# Mutating a minibinder against a putative pre-16S rRNA nuclease

The target is a putative pre-16S rRNA nuclease from the Patescibacteria group.

Target sequence: MNILGVDYGKKRIGLAWMQTGLDIILPYGLVDSLDQLVKLIKKEKIDKVIFGLPLGLENMGENENTKRIRKFAEELKKQTEVEVDFADERLTTAEAMEMGGEVSLDEKAAMLILQTYLDK

Starting binder sequence: MRRRRHSRTVLVSRSDLEELRRLVAEVLGDDILRLENREYIRFVMELAAVRLAARDDEDARRIAREIGWSPAVFEAYRIFVAFLERLRRRQQ

Folding the sequences together gives this model.
């Protein structure tokens, strides 16, 4: 099963990729729009997308960022038949800054989103 | 409690991927350096899949023959396995 981690930022969307059973998580670049993500999902035959979301704030005064993420996920689900799930993103930015290499913060966050998802 | 898979999962940074690309280019030639990044990442995932399926180097060699890898691709696989083991130790 192909699984894509998604860090939905304000202007850029960070991507990470894993397959069920494999022991690596890879950065998978950036996209700038829903249309680009839809094309990528279809091309790579992605089965599931994991969005980062501050889950502890889900029922407390939804903000514009949380609303954008949920709306984006619903549109993605409508246009692709992909399964969608969420993972806690609150700590991923700090961890992303501590990771080595030249991966963008958005890709690093997406990789950590997938790692958090595996811990469930 | 279940055994957590992430304790064995390696986060491969972009700089790690580029280092690996340069290493495998020594046996595959410069064409690998010119691949689009997502095509290269797809290749790395193929190497990882054989590593998961293989019990040891001899089994990996058998699988490589069955799926039609050239000797150069199998050498790239061996480079990948050693590289991944180094990354795993670093992320301990």
């Amino acid at each position: 099963m192909n699984i894509l981690g998604v860090d939905y930022g304000k202007k850029r969307i960070g991507l990470a990729w894993m397959q069920t059973g494999l022991d690596i998580i890879l950065p998978y670049g950036l996209v700038d729009s829903l249309d680009q993500l839809v094309k990528l999902i279809k091309k790579e035959k992605i089965d599931k997308v994991i969005f980062g979301l501050p889950l502890g704030l889900e029922n407390m005064g939804e903000n514009e960022n949380t609303k954008r993420i949920r709306k984006f996920a619903e549109e993605l689900k409508k246009q692709t038949e992909v399964e969608v799930d969420f993972a806690d993103e609150r700590l991923t930015t700090a961890e992303a800054m501590e990771m080595g290499g030249e991966v963008s913060l958005d890709e690093k966050a997406a990789m950590l989103i997938l790692q958090t998802y595996l811990d469930k | 409690m279940r055994r957590r898979r992430h304790s064995r999962t390696v986060l491969v940074s972009r700089s790690d991927l580029e280092e690996l690309r340069r290493l495998v280019a020594e046996v595959l030639g410069d064409d690998i350096l010119r691949l689009e990044n997502r095509e290269y990442i797809r290749f790395v995932m193929e190497l990882a899949a054989v590593r998961l399926a293989a019990r040891d180097d001899e089994d990996a060699r058998r699988i490589a023959r069955e799926i039609g890898w050239s000797p150069a691709v199998f050498e790239a696989y061996r480079i990948f396995v050693a590289f991944l083991e180094r990354l795993r130790r670093r992320q301990q």

The structures described here and the effect of every mutation are computed predictions, not measurements.

## The binder's contact loop and helix 3

Problem: Binder Ser13, in a loop, only grazes target Pro27, Gly100, Gly101 and Val103. Is Ser13Pro likely to hurt the interaction?

Solution: No, it is predicted to help, and this variant becomes the reference, the best design so far and the one that receives the next mutation. Pro13 makes only faint contact with target Pro27 and Met111, so packing hardly explains the gain. Proline restricts the backbone and may hold the loop in a shape that suits the target.

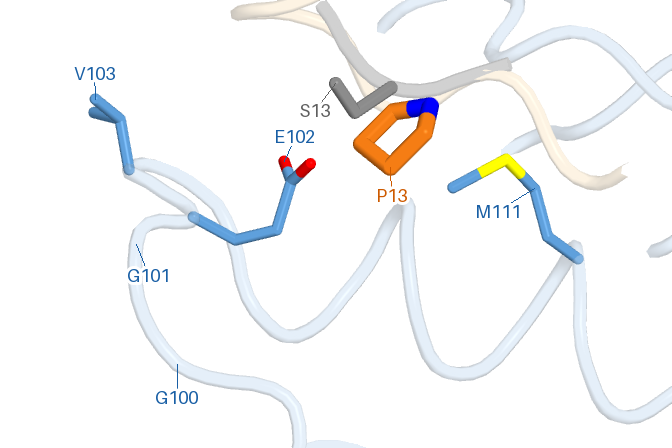
Ser13Pro, with the old side chain in gray, the new one in orange, and target Gly100 to Val103 and Met111 in blue. In every panel, a dashed line is a polar contact in that particular model; only those that persist from model to model count as bonds in the text.

Problem: Binder Pro13 now brushes target Pro27 and Met111. Would Pro13Thr make the binder better?

Solution: Probably not; predicted binding is worse, so proline stays. Thr13 skims the same target residues that serine did. Both small hydroxyl residues trail proline, which suggests that backbone restraint is what matters here.

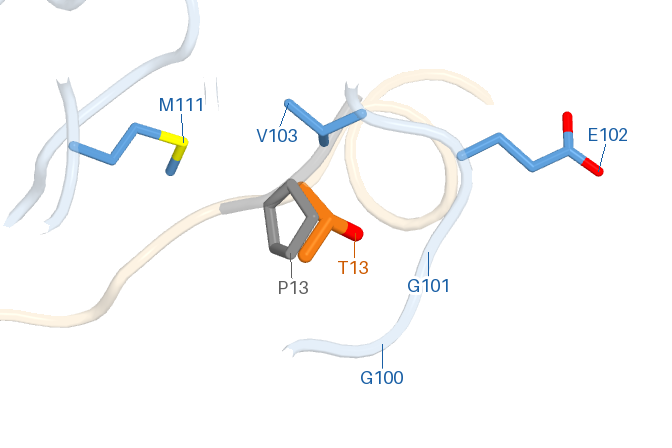
Pro13Thr beside target Gly100 to Val103 and Met111.

Problem: Binder Ala48, in helix 3, rests against target Ile24. Is predicted binding better after Ala48Phe, or not?

Solution: It is far worse, and alanine stays. Phe48 contacts target Leu22, Asp23 and Ile24, but binder Arg51 and Arg88 lose their salt bridges to Asp23, and binder Leu84 loses contact with Ile24. The ring probably needs more room than the site offers and disturbs its neighbors.

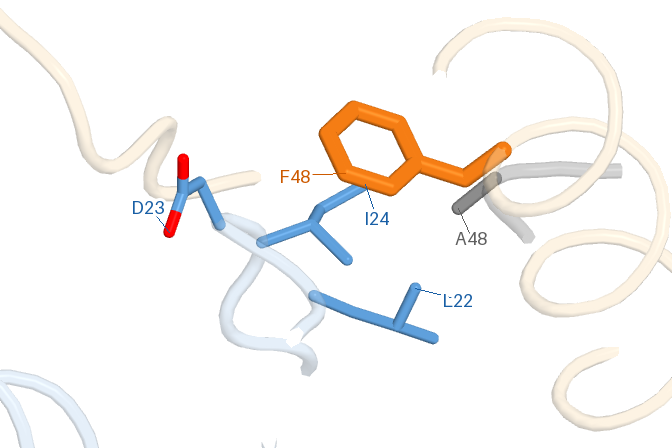
Ala48Phe with target Leu22, Asp23 and Ile24.

Problem: In the binder loop, Val10 forms backbone-to-backbone hydrogen bonds with target Asp23 and Ile25. Is Val10Ile likely to weaken the interaction?

Solution: No, the predicted interaction stays about the same, and the reference keeps valine. Ile10 makes the same hydrogen bonds. These belong to the main chain, so a similar beta-branched side chain presumably supports them equally well.

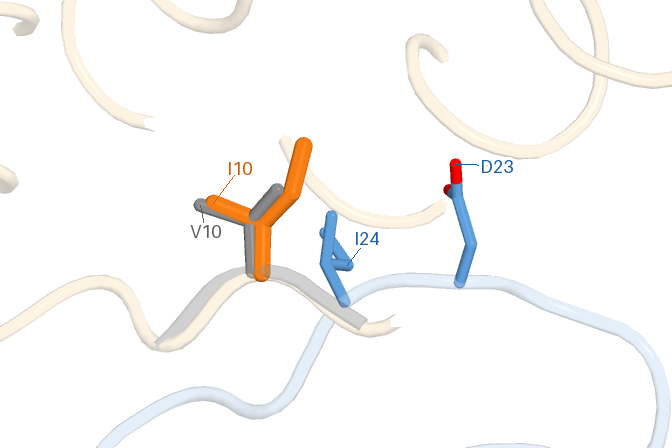
Val10Ile next to target Asp23 and Ile24.

Problem: Binder Val44, in helix 3, lies against target Leu26. Would Val44Leu improve the binder?

Solution: Probably not; the prediction is worse, so valine remains. Leu44 still meets Leu26, and binder His6 gains contact with target Asp119, so the contacts do not explain the decline. The longer, differently branched side chain may fit the space less well.

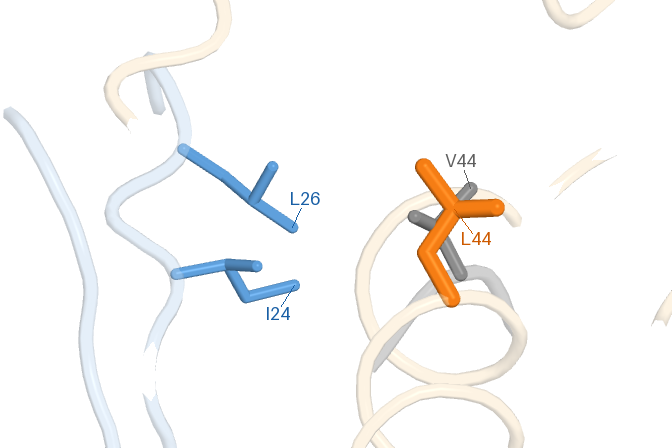
Val44Leu with target Ile24 and Leu26.

## The binder loop leading into helix 1

Problem: Binder Val12 hydrogen-bonds through its backbone to that of target Ile25 and sits against target Leu26. Does Val12Lys give better predicted binding, or not?

Solution: It is far worse, and valine is retained. The variant cannot be placed on the target with confidence, so there are no reliable new contacts to describe. A plausible cause is that a charged side chain beside hydrophobic Leu26 is costly to bury and unsettles the backbone pairing.

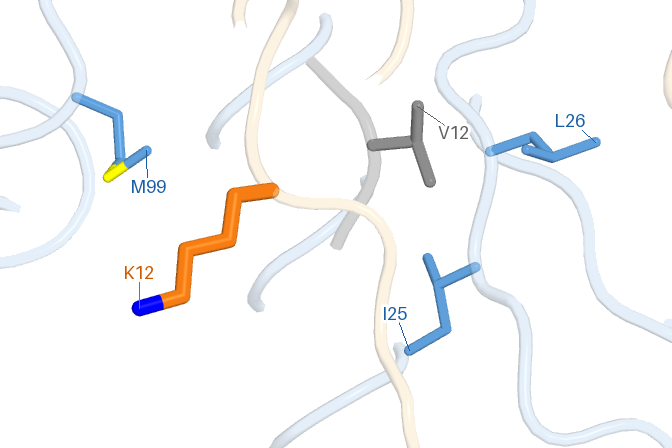
Val12Lys with target Ile25, Leu26 and Met99.

Problem: Binder Leu11, in the same loop, nestles among target Ile25, Met99, Met111 and Gln115. Is Leu11His likely to hurt the interaction?

Solution: Yes, it is predicted to hurt, so leucine stays. His11 keeps the contacts with Ile25, Met111 and Gln115 and adds a hydrogen bond to Gln115, but loses Met99. Binder Met45 also loses target Met18. This largely hydrophobic patch seems to prefer a nonpolar side chain, even over one that offers a hydrogen bond.

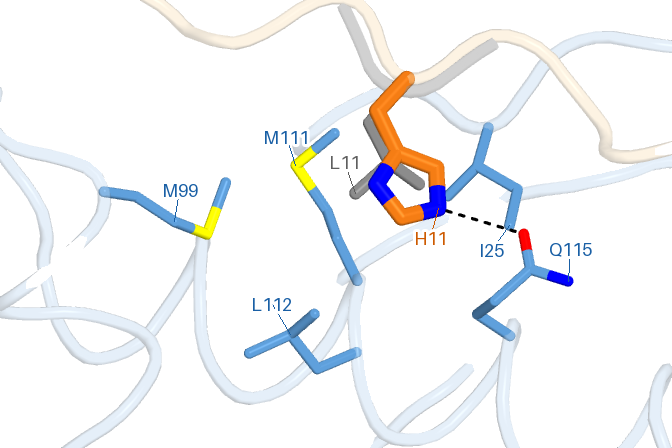
Leu11His among target Ile25, Met99, Met111, Leu112 and Gln115.

Problem: Binder Arg14, in helix 1, leans on target Pro27 and forms a salt bridge with target Glu107. Would Arg14Leu make a better binder?

Solution: Probably not; computed binding is worse, and arginine is kept. Leu14 has only glancing contact with target Pro27, Ser104 and Glu107. Being shorter and nonpolar, it likely lacks both the reach to pack well and a group that can pair with the glutamate.

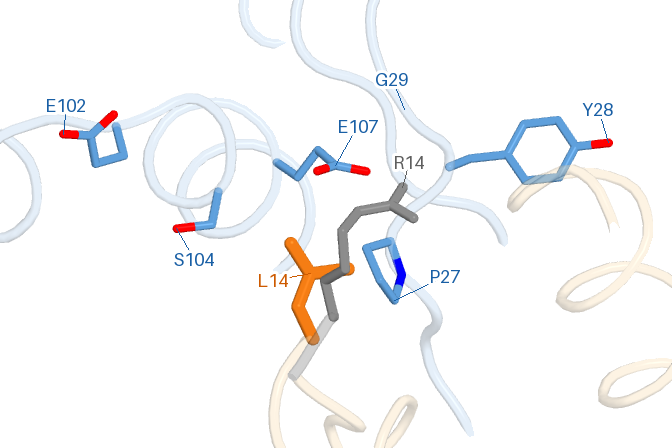
Arg14Leu near target Pro27, Tyr28, Gly29, Glu102, Ser104 and Glu107.

## Around target Leu22 and Asp23

Problem: Binder Ala49, in helix 3, touches target Leu22. Is modelled binding better after Ala49Tyr, or not?

Solution: Not better; it is about unchanged, and alanine stays. Despite its size, Tyr49 only brushes Leu22. The ring probably points away from the interface, where it neither crowds the target nor adds useful packing.

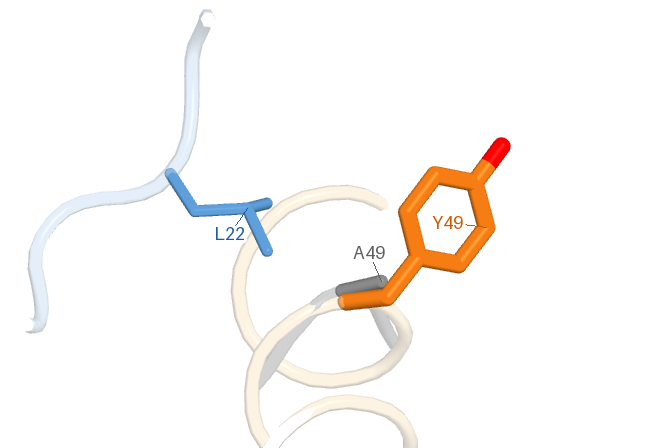
Ala49Tyr beside target Leu22.

Problem: Binder Arg51, also in helix 3, forms a salt bridge with target Asp23. Should Arg51Lys be expected to harm the interaction?

Solution: No, the prediction is about the same, and the reference keeps arginine. Lys51 preserves the salt bridge, suggesting that either long, positive side chain can serve here.

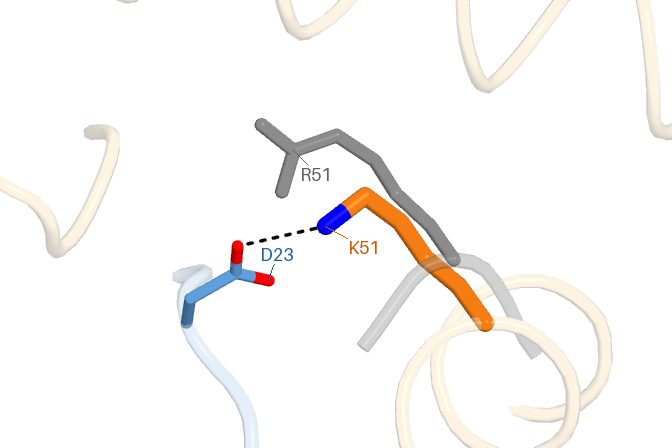
Arg51Lys with target Asp23.

Problem: Binder Leu52, in helix 3, lies against target Gly21 and Leu22. Would Leu52Lys make the binder better?

Solution: Probably, yes. Predicted binding improves, and Ser13Pro/Leu52Lys becomes the reference. Lys52 keeps both contacts and forms a salt bridge with target Asp23, while binder Arg51 and Arg88 lose theirs. Binder Val12 and Phe80 also gain contact with target Ile24. A polar side chain may suit this spot better than leucine, though with so many contacts shifting, the new salt bridge need not be the cause.

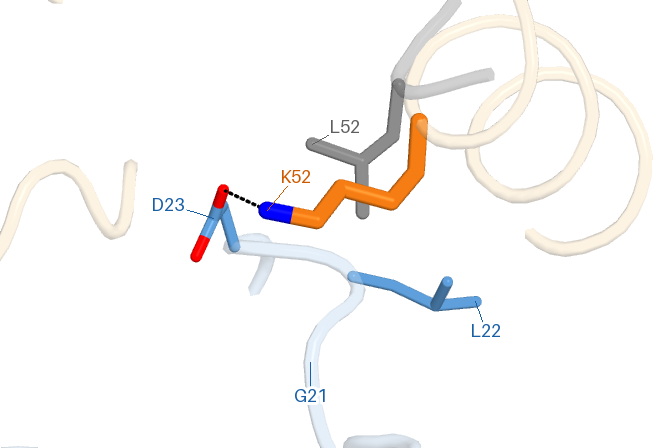
Leu52Lys with target Gly21, Leu22 and Asp23.

Problem: Binder Thr9, in the loop, contacts target Asp23, Ile24, Ile25 and Leu118. Is predicted binding better with Thr9Glu, or not?

Solution: Not better; it is much the same, so threonine remains. Glu9 loses Ile24, keeps the other contacts and brings a negative charge close to Asp23. Binder Arg8 gains a salt bridge to that aspartate, which may offset the repulsion.

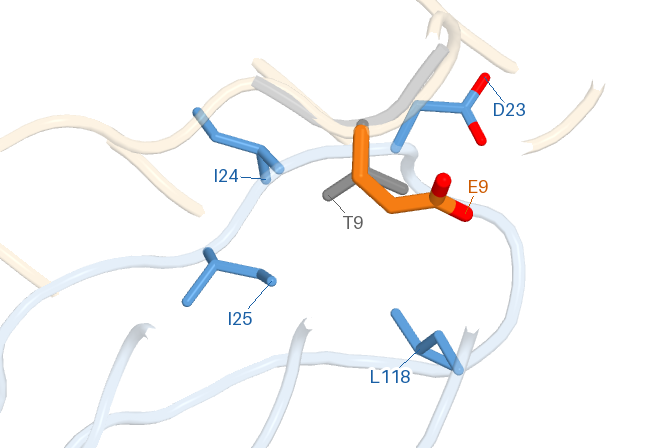
Thr9Glu among target Asp23, Ile24, Ile25 and Leu118.

Problem: In the current reference, binder Ala49 only grazes target Leu22. Is Ala49Thr likely to hurt the interaction?

Solution: No, the computed interaction stays about level, and the mutation is not carried forward. Thr49 lightly touches target Gln19 and Leu22. With tyrosine and threonine both neutral, this position appears peripheral to the interface.

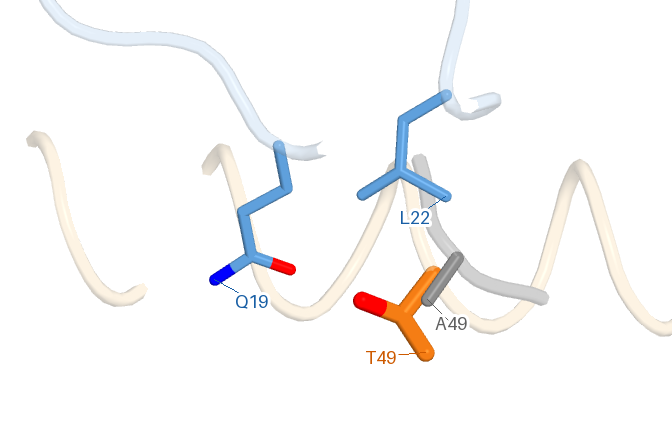
Ala49Thr near target Gln19 and Leu22.

Problem: Binder Thr9 sits against target Asp23 and the hydrophobic Ile24, Ile25 and Leu118. Would Thr9Ile improve the binder?

Solution: Probably not; the prediction looks unchanged, and threonine stays. Ile9 contacts Asp23, Ile25 and Leu118, but both it and binder Met45 lose Ile24. Polar, acidic and nonpolar residues fare alike here, so the position seems to make few chemical demands.

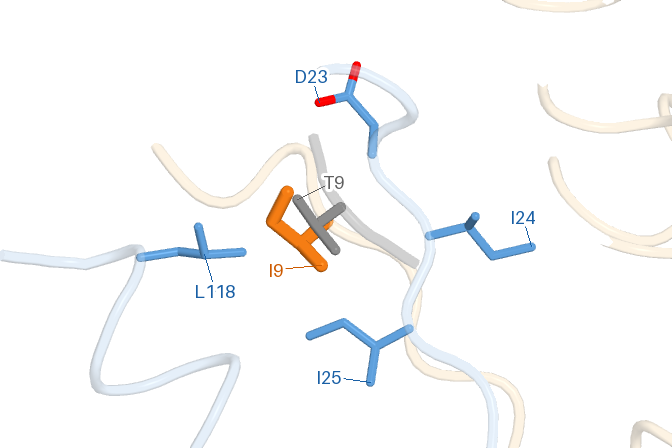
Thr9Ile with target Asp23, Ile24, Ile25 and Leu118.

## The target's acidic residues Glu107 and Asp23

Problem: Binder Arg14 still rests on target Pro27 and pairs with target Glu107. Is predicted binding better after Arg14Tyr, or not?

Solution: Not better; it is about equal, and arginine is retained. Tyr14 lies against target Pro27, Val103 and Glu107, and hydrogen-bonds to Glu107 and the backbone of target Gly29. Set beside the leucine variant, this suggests that packing combined with hydrogen bonds can stand in for the salt bridge.

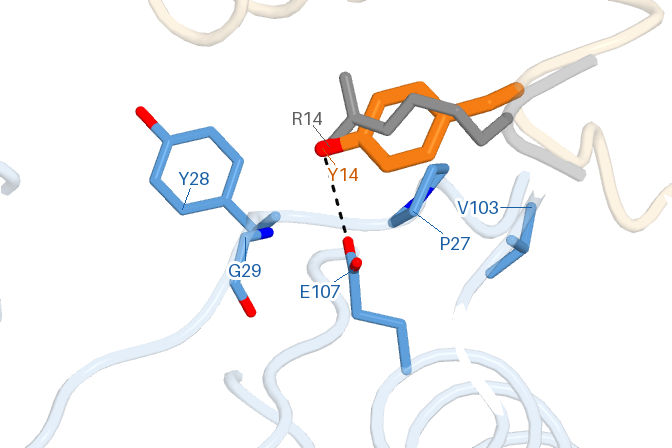
Arg14Tyr with target Pro27, Tyr28, Gly29, Val103 and Glu107.

Problem: Binder Lys52 touches target Gly21 and Leu22 and forms a salt bridge with target Asp23. Is Lys52Asp likely to hurt the interaction?

Solution: No, predicted binding stays about the same, and the reference keeps lysine. Asp52 retains only the Leu22 contact, but binder Arg51 and Arg88 regain their salt bridges to Asp23, which may compensate. Since either charge is accepted, the earlier gain may owe more to replacing leucine with a polar residue than to adding a positive charge.

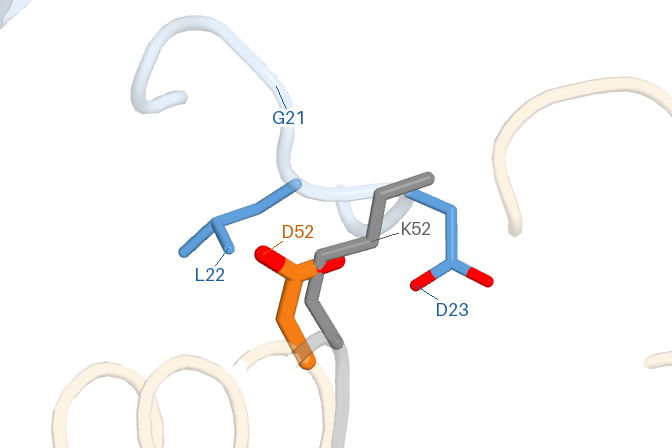
Lys52Asp beside target Gly21, Leu22 and Asp23.

## The whole interface

The best design overall is Ser13Pro/Leu52Lys. It is predicted to bind far better than the starting binder, and its interface is modelled with confidence.

Final binder sequence: MRRRRHSRTVLVPRSDLEELRRLVAEVLGDDILRLENREYIRFVMELAAVRKAARDDEDARRIAREIGWSPAVFEAYRIFVAFLERLRRRQQ

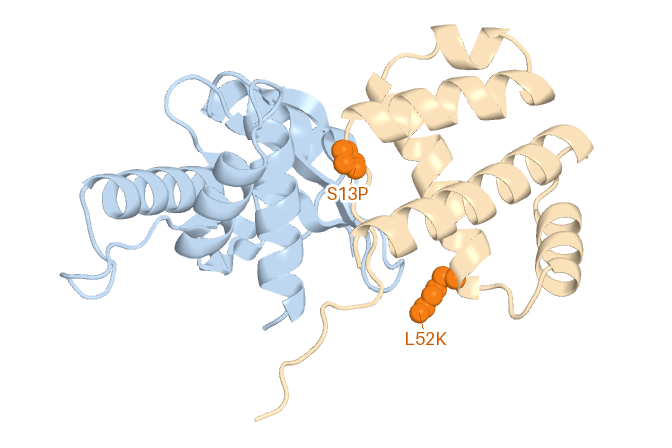
The final complex, with the target in pale blue, the binder in pale orange, and binder Pro13 and Lys52 side chains as orange spheres.

The predictions favor a binder that holds the target's stretch from Gly21 to Tyr28 between a loop and a helix. In the binder loop, Val10 and Val12 pair their backbones with the target's at Asp23 and Ile25. Position 10 accepts valine or isoleucine, positions 11 and 12 favor nonpolar leucine and valine, and position 13 favors proline over serine or threonine. Binder position 14 does best with a side chain that reaches target Pro27 and offers a polar group to Glu107, as arginine and tyrosine do.

In binder helix 3, the predictions favor compact residues at 44 and 48, facing target Leu26 and Ile24, and a charged residue at 52. Target Asp23 appears to want a positive partner, which either binder Lys52 or Arg51 and Arg88 can supply. Binder Arg38, Ile41, Arg42 and Met45 together cover target Trp17, Leu26, Tyr28 and Glu44, although no variant tests them. Binder positions 9 and 49 tolerate the mutations tried without benefit.

The predictions argue against added bulk at binder positions 44 and 48, polar or charged side chains at 11 and 12, and a shorter nonpolar residue at 14. The largest predicted losses come from phenylalanine at 48 and lysine at 12.